# Designing a nanobody against a DUF6291 protein

An aspartate in an acidic loop marks this site on a DUF6291 domain-containing protein from Eubacteriales. Around it, glutamates mingle with nonpolar side chains.

Target sequence: MAQKKSFLVYFDNYPMVQALPLEQRGLLLTALFEYGMAAGEPDSPSIPEILEAFPAMTEETRMACLFMCSNIHRDTQRWLGRQAAQERRRTGQGSGPETGERTYQARDVLAQIRQDLAHRWEVE

Starting nanobody: QWQLVESGGGLVQAGGSLRLSCTASGFTFRLRAMGWYRQTAGNEREWVAFISFLGSTNYADSVKGRFTISRDNAKNTVYLQMNSLKPEDTAVYYCAAPTRKKGSYSWGQGTPVTVSS

Computed backbone of the complex, before any changes:
Amino acid sequence: MAQKKSFLVYFDNYPMVQALPLEQRGLLLTALFEYGMAAGEPDSPSIPEILEAFPAMTEETRMACLFMCSNIHRDTQRWLGRQAAQERRRTGQGSGPETGERTYQARDVLAQIRQDLAHRWEVE
Amino acid sequence: QWQLVESGGGLVQAGGSLRLSCTASGFTFRLRAMGWYRQTAGNEREWVAFISFLGSTNYADSVKGRFTISRDNAKNTVYLQMNSLKPEDTAVYYCAAPTRKKGSYSWGQGTPVTVSS
Repeated sequence: MAQKKSFLVYFDNYPMVQALPLEQRGLLLTALFEYGMAAGEPDSPSIPEILEAFPAMTEETRMACLFMCSNIHRDTQRWLGRQAAQERRRTGQGSGPETGERTYQARDVLAQIRQDLAHRWEVE
Repeated sequence: QWQLVESGGGLVQAGGSLRLSCTASGFTFRLRAMGWYRQTAGNEREWVAFISFLGSTNYADSVKGRFTISRDNAKNTVYLQMNSLKPEDTAVYYCAAPTRKKGSYSWGQGTPVTVSS
């Protein structure tokens, strides 16, 4: 079974990164790796769960992380969809079982990201 | 349903050591950050340490250099090694896991630690 080995960082994210002190960029990169390595797993953590382990992040850094992790989530879901389609072609099945679980998990994560952004995360 | 069970608390003399354990169930432990908090009577819980799921650690200033958080994913267990204990470390220690909802934690029952002079 193939496992995703990378994630993309987009050039248009650089202004958010550039705005951060260098130490905060280190925290950001670490959190992006942690999210990206988990994002394709069943029962993967949400972005808030990841960020609790990084208390030294400023609000600005957390917002950058939320935006960049949303891209990682989207790309991971697209990659999983391509892997499922490739497996159907390799096994000769025209339509493998299409479960709502992956789509449902993707919608749940995106809904949580949008809800967290609306609440500005650190406002308790 | 998430469950966290602490153990290892007790009475120790100042300068001594204790190792706390917290065993988790009901969630995918290897993918979750884990932490320790402590509480004295009449006060709010105080953060002590966190470990990310890939092993990055952070400590409160009051315990840096004396306490070490670690995890064993095969045993679904997080540890707190407490060295050079001081009477000020006397508290009930709680294991914590952040949940999917922001600001929400699953907590253990707590394990009391008393450091005598």

Numbering is sequential along each chain. The binder's first loop, CDR1, grips that aspartate, target Asp43, while CDR2 meets target Glu34 and CDR3 meets target Glu49 and Glu52. All structures and binding outcomes here are computed, not measured. Each mutant changes the best binder so far, called the reference.

1. The R32Y+Y105R mutant should bind less avidly than the starting reference. Binder Tyr32 keeps a hydrogen bond to the target's Asp43 backbone but loses arginine's salt bridges to Asp43 and Glu49. A new bridge from binder Arg105 to target Glu52 apparently cannot compensate.

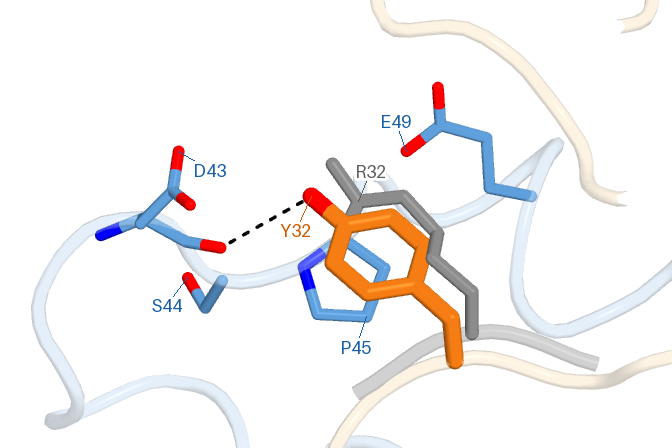
R32Y near Asp43 and Glu49, with the old side chain gray, the new one orange and target residues blue. These views use one predicted model apiece and draw its polar contacts as dashes; a bond that most other predictions lack is treated as absent in the text.

2. T28R+Y105N: a far worse predicted binder. The changes remove hydrogen-bonding side chains, binder Thr28 at target Asp43 and binder Tyr105 at target Glu52. No reliable complex emerges, despite added positive charge near an acidic loop.

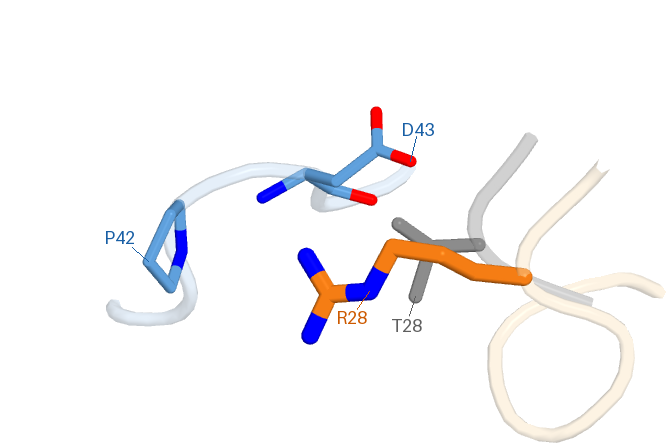
T28R beside target Pro42 and Asp43.

3. Judged against the reference, the F27P+L31D+N58Y mutant's predicted hold is far looser. Its placement is uncertain, but aspartate may be repelled where binder Leu31 rested against target Glu41. Proline could also distort CDR1, and binder Asn58's bond to the target's Ala53 backbone is at risk.

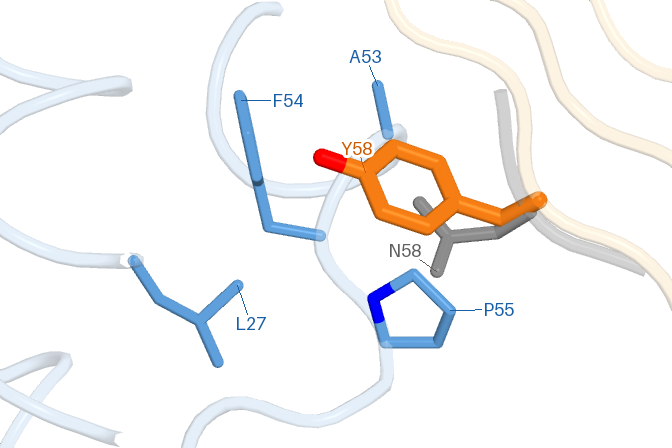
N58Y laid onto the earlier pose, near target Ala53 and Pro55.

4. What S52T+Y105F is expected to do is leave binding as it was. Threonine preserves binder Ser52's hydroxyl and its bond to target Glu34. Binder Phe105 still lies against target Glu52 without tyrosine's hydrogen bond, suggesting the ring suffices. The reference stays.

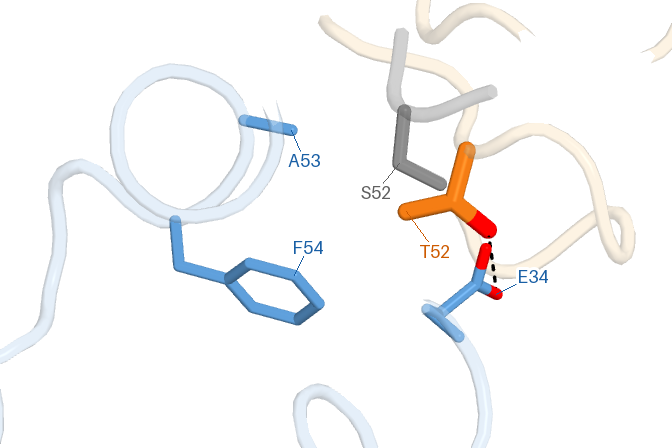
S52T beside target Glu34 and Phe54.

5. The A33F+R100Q mutant should bind far less avidly, and has no dependable modelled position. Glutamine cannot reproduce binder Arg100's salt bridge to target Glu49, and phenylalanine may be too bulky where binder Ala33 grazed the target.

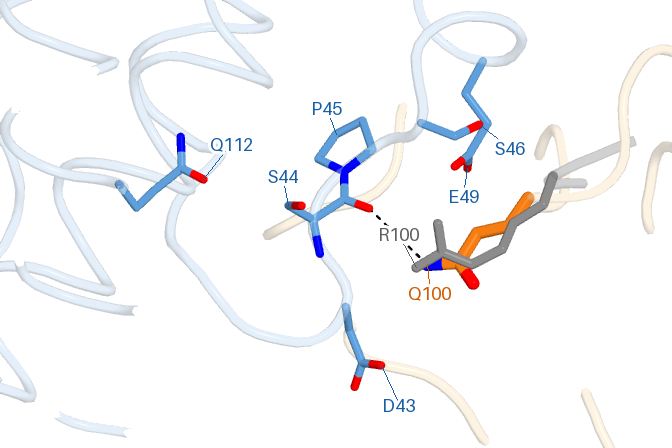
R100Q near target Ser44, Ser46 and Glu49.

6. R30N+S52P+N58V: a worse binder, by prediction. Binder Arg30's salt bridge to target Glu41 disappears, as do the hydrogen bonds from binder Ser52 and Asn58 to target Glu34 and Ala53. Some new packing appears, but seemingly too little to replace these polar links.

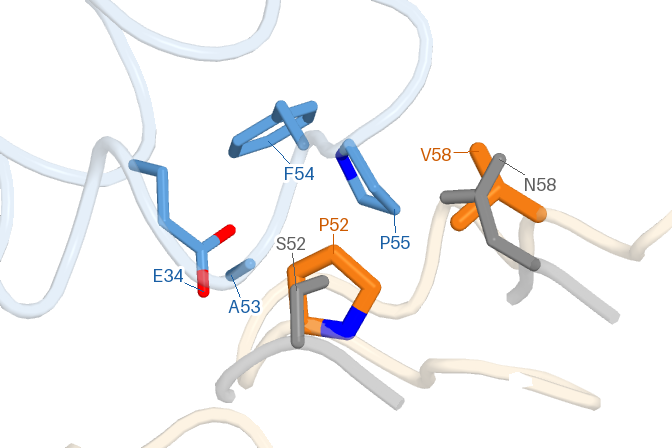
S52P+N58V near target Glu34, Ala53 and Pro55.

7. Against the reference, the F53H+S56T+Y105F mutant's modelled hold is firmer, and all three changes carry forward. Binder His53 gives up packing against target Ala38 and Ile50 but hydrogen-bonds to the backbone of target Glu34. Binder Thr56 also bonds to that glutamate, which serine only brushed. These bonds plausibly drive the gain, while binder Phe105 keeps a ring against target Glu52.

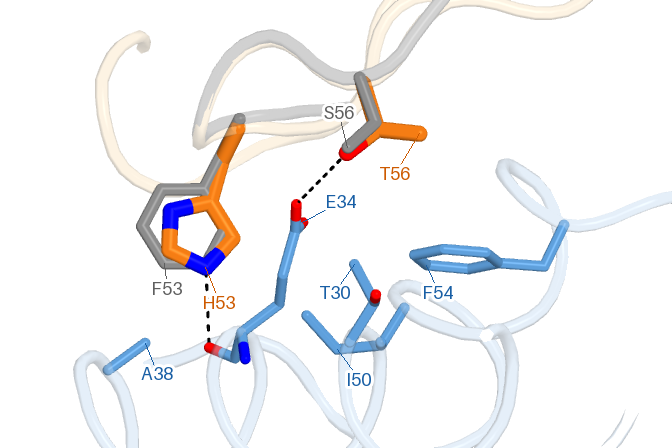
F53H+S56T near target Thr30, Glu34 and Ala38.

8. What R32Y+S52G+G55I does, basically, is sharply reduce predicted binding. The complex is too uncertain to read, but the changes remove both binder Arg32's charge, which paired with target Asp43 and Glu49, and binder Ser52's hydroxyl, which bonded to target Glu34.

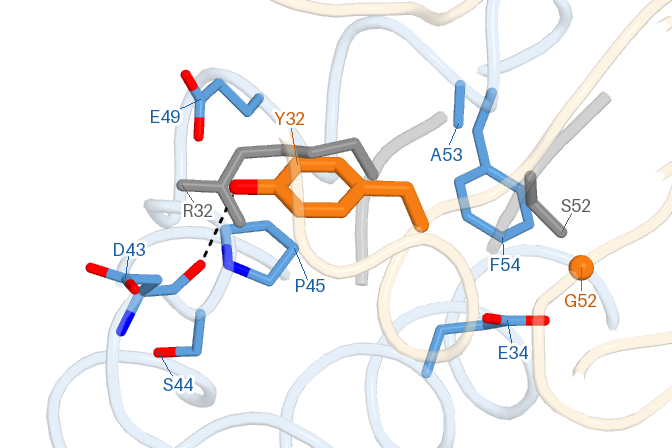
R32Y+S52G near target Glu34, Asp43 and Glu49.

9. The L31D+S52R+L54V mutant should bind far less avidly, and finds no convincing placement. Arginine may overcrowd binder Ser52's spot beside target Glu34, while valine shortens binder Leu54's reach toward target Met37. Aspartate again puts negative charge near target Glu41.

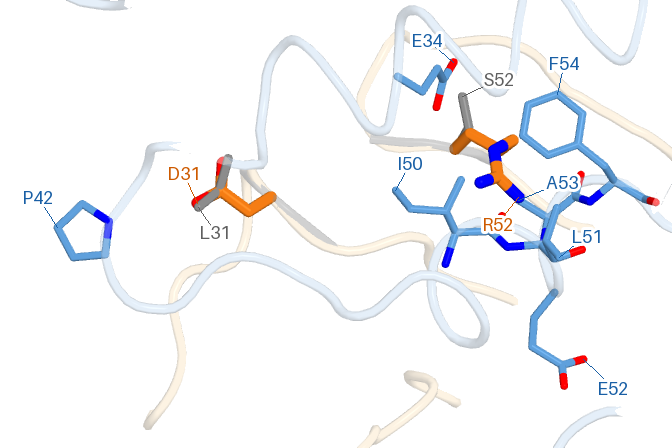
S52R+L31D laid onto the earlier pose, near target Glu34 and Pro42.

10. A33N+K102F: a much poorer predicted binder. Binder Asn33 gains a bond to the target's Glu49 backbone, and binder Phe102 meets target Pro48 and Asp116. However, target Asp43 loses its salt bridge with binder Arg32 and its bond to the binder's Thr28 backbone, suggesting that the new contacts displace CDR1.

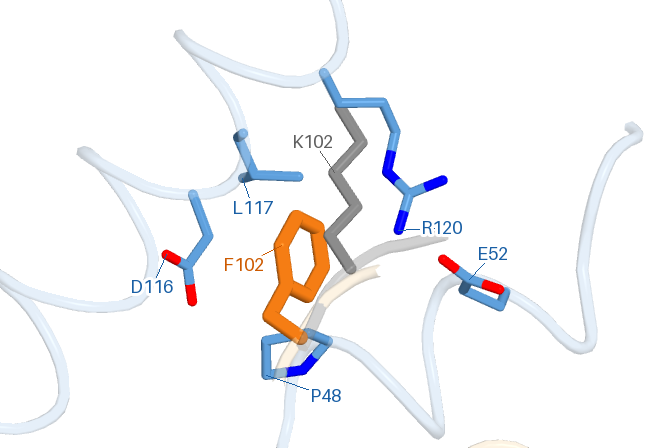
K102F near target Pro48 and Asp116, with the old binder laid onto the new pose.

11. Compared with the reference, the L31T+R32K+G55A+T99P mutant's expected hold is far looser. Lysine keeps binder Arg32's charge but may not span target Asp43 and Glu49 as arginine's broad tip does. With four changes and no trustworthy structure, the cause stays open.

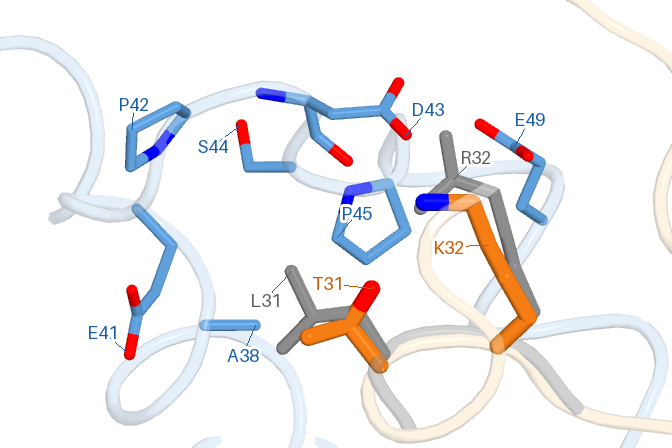
R32K+L31T laid onto the earlier pose, near target Glu41, Asp43 and Glu49.

12. L31S+H53F+R100D+K102P is predicted to reduce binding greatly, leaving the binder's position unresolved. Phenylalanine lacks the polar nitrogens that binder His53 offers target Glu34. Binder Asp100 may repel target Glu49, and proline could reshape CDR3.

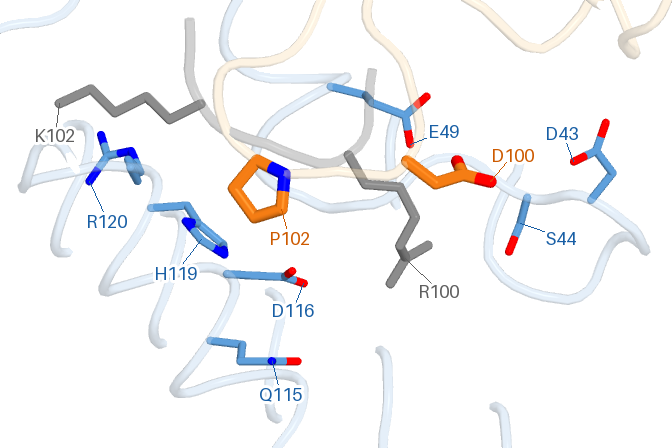
K102P+R100D laid onto the earlier pose, near target Glu49 and Asp116.

13. The T57I+R100K mutant should bind about as the reference does, and is not kept. Binder position 57 makes no lasting contact with either side chain. Binder Arg100 only skims the target in this reference, and lysine does likewise with the same charge.

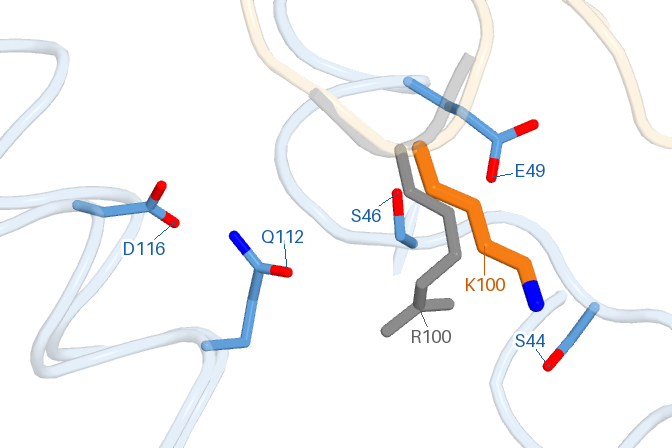
R100K near target Ser46 and Glu49.

14. H53F+T56S+P98A+R100G: a far weaker binder, as modelled. Reverting binder positions 53 and 56 restores the old packing but forfeits their hydrogen bonds to target Glu34. Alanine loses binder Pro98's fit against target Glu49 and Glu52, and binder Thr28 loses contacts with target Asp43, so the blame may be shared.

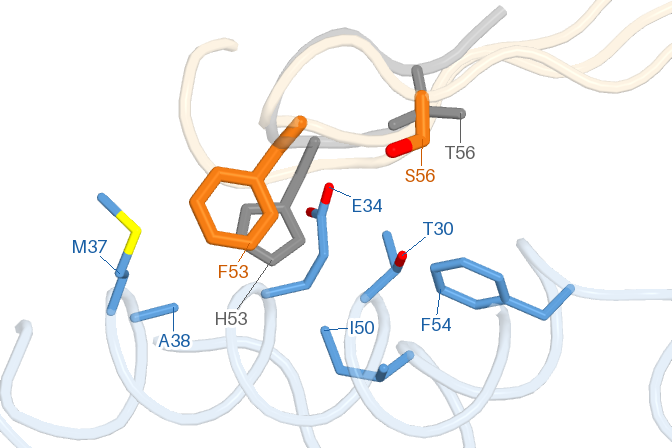
H53F+T56S near target Glu34, Ala38 and Ile50.

15. Judged against the reference, the F27V+F50L+N58Q+K102E mutant's predicted hold is firmer, making it the new reference. Binder Gln58 keeps the bond to the target's Ala53 backbone and, being longer, also reaches target Phe54. Binder Glu102 rests on target Pro48 and removes a positive charge near target Arg62, perhaps easing repulsion. Binder Leu50 still covers target Ala53, binder Val27 makes no steady contact, and binder Arg100 regains its bridge to target Glu49. No single change can take the credit.

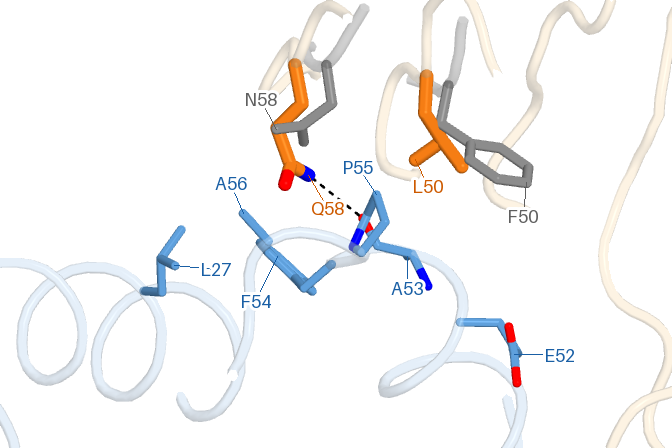
N58Q+F50L near target Ala53, Phe54 and Pro55.

16. What T28K+L31R+T56Q should do is cut binding steeply. No credible complex forms once the binder threonines that bond to target Asp43 and Glu34 are replaced. Short hydroxyl side chains may fit where longer ones cannot, even with favorable charge.

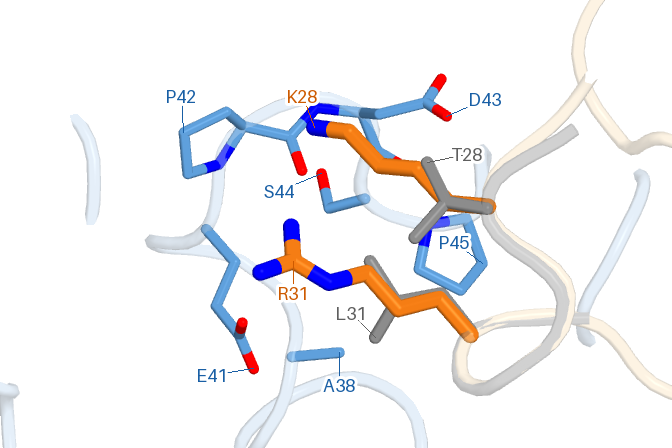
L31R+T28K laid onto the earlier pose, near target Glu41 and Asp43.

17. The R30N+G103E mutant should bind far less avidly than the reference. Short, neutral asparagine again loses binder Arg30's salt bridge to target Glu41. Binder Glu103 finds no partner, and CDR3 loses contacts with target Ser44 and Glu49, possibly through charge repulsion.

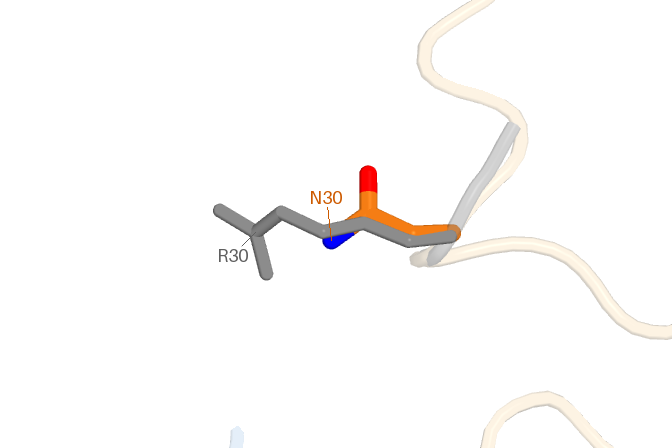
R30N, with the old binder laid onto the new pose.

18. M34F+K101R: a better predicted binder, and both changes are kept. Neither binder position steadily touches the target before or after, and binder Arg100's bridge to target Glu49 is lost. The contacts do not explain this gain.

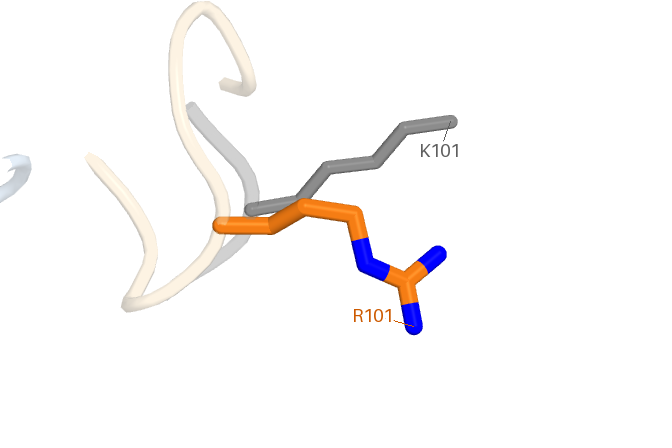
K101R, with no target residue close enough to draw.

The best design combines mutants 7, 15 and 18 as F27V+M34F+F50L+F53H+S56T+N58Q+K101R+K102E+Y105F, and is predicted to bind far better than the start.

Final sequence: QWQLVESGGGLVQAGGSLRLSCTASGVTFRLRAFGWYRQTAGNEREWVALISHLGTTQYADSVKGRFTISRDNAKNTVYLQMNSLKPEDTAVYYCAAPTRREGSFSWGQGTPVTVSS

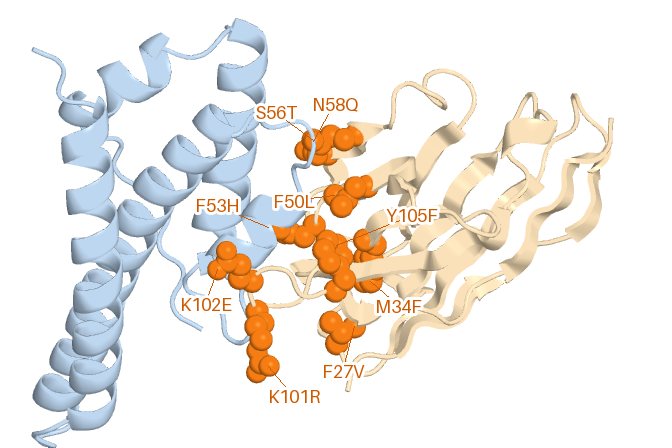
The final complex, target pale blue and binder pale orange, with changed side chains as orange spheres.

The predictions favor a binder that meets this target's acids with well-placed partners, though each preference is inferred from combined changes. In CDR1, that means Thr28, Arg30 and Arg32 facing target Glu41, Asp43 and Glu49. In CDR2, it means small hydroxyl side chains at 52 and 56 and histidine at 53 around target Glu34, with binder Leu54 against target Met37. Binder Trp47, Leu50 and an amide at 58 cover the target's Ala53 to Pro55 stretch, while binder Pro98 and an aromatic ring at 105 lie against target Glu52.

The predictions disfavor mutants that replace the CDR1 arginines or Leu31, remove the hydroxyl at 52, enlarge Ala33 or drop the positive charge at 100. Extra positive charge is no general remedy: the best design carries glutamate at 102, so each charge should suit its immediate neighbors.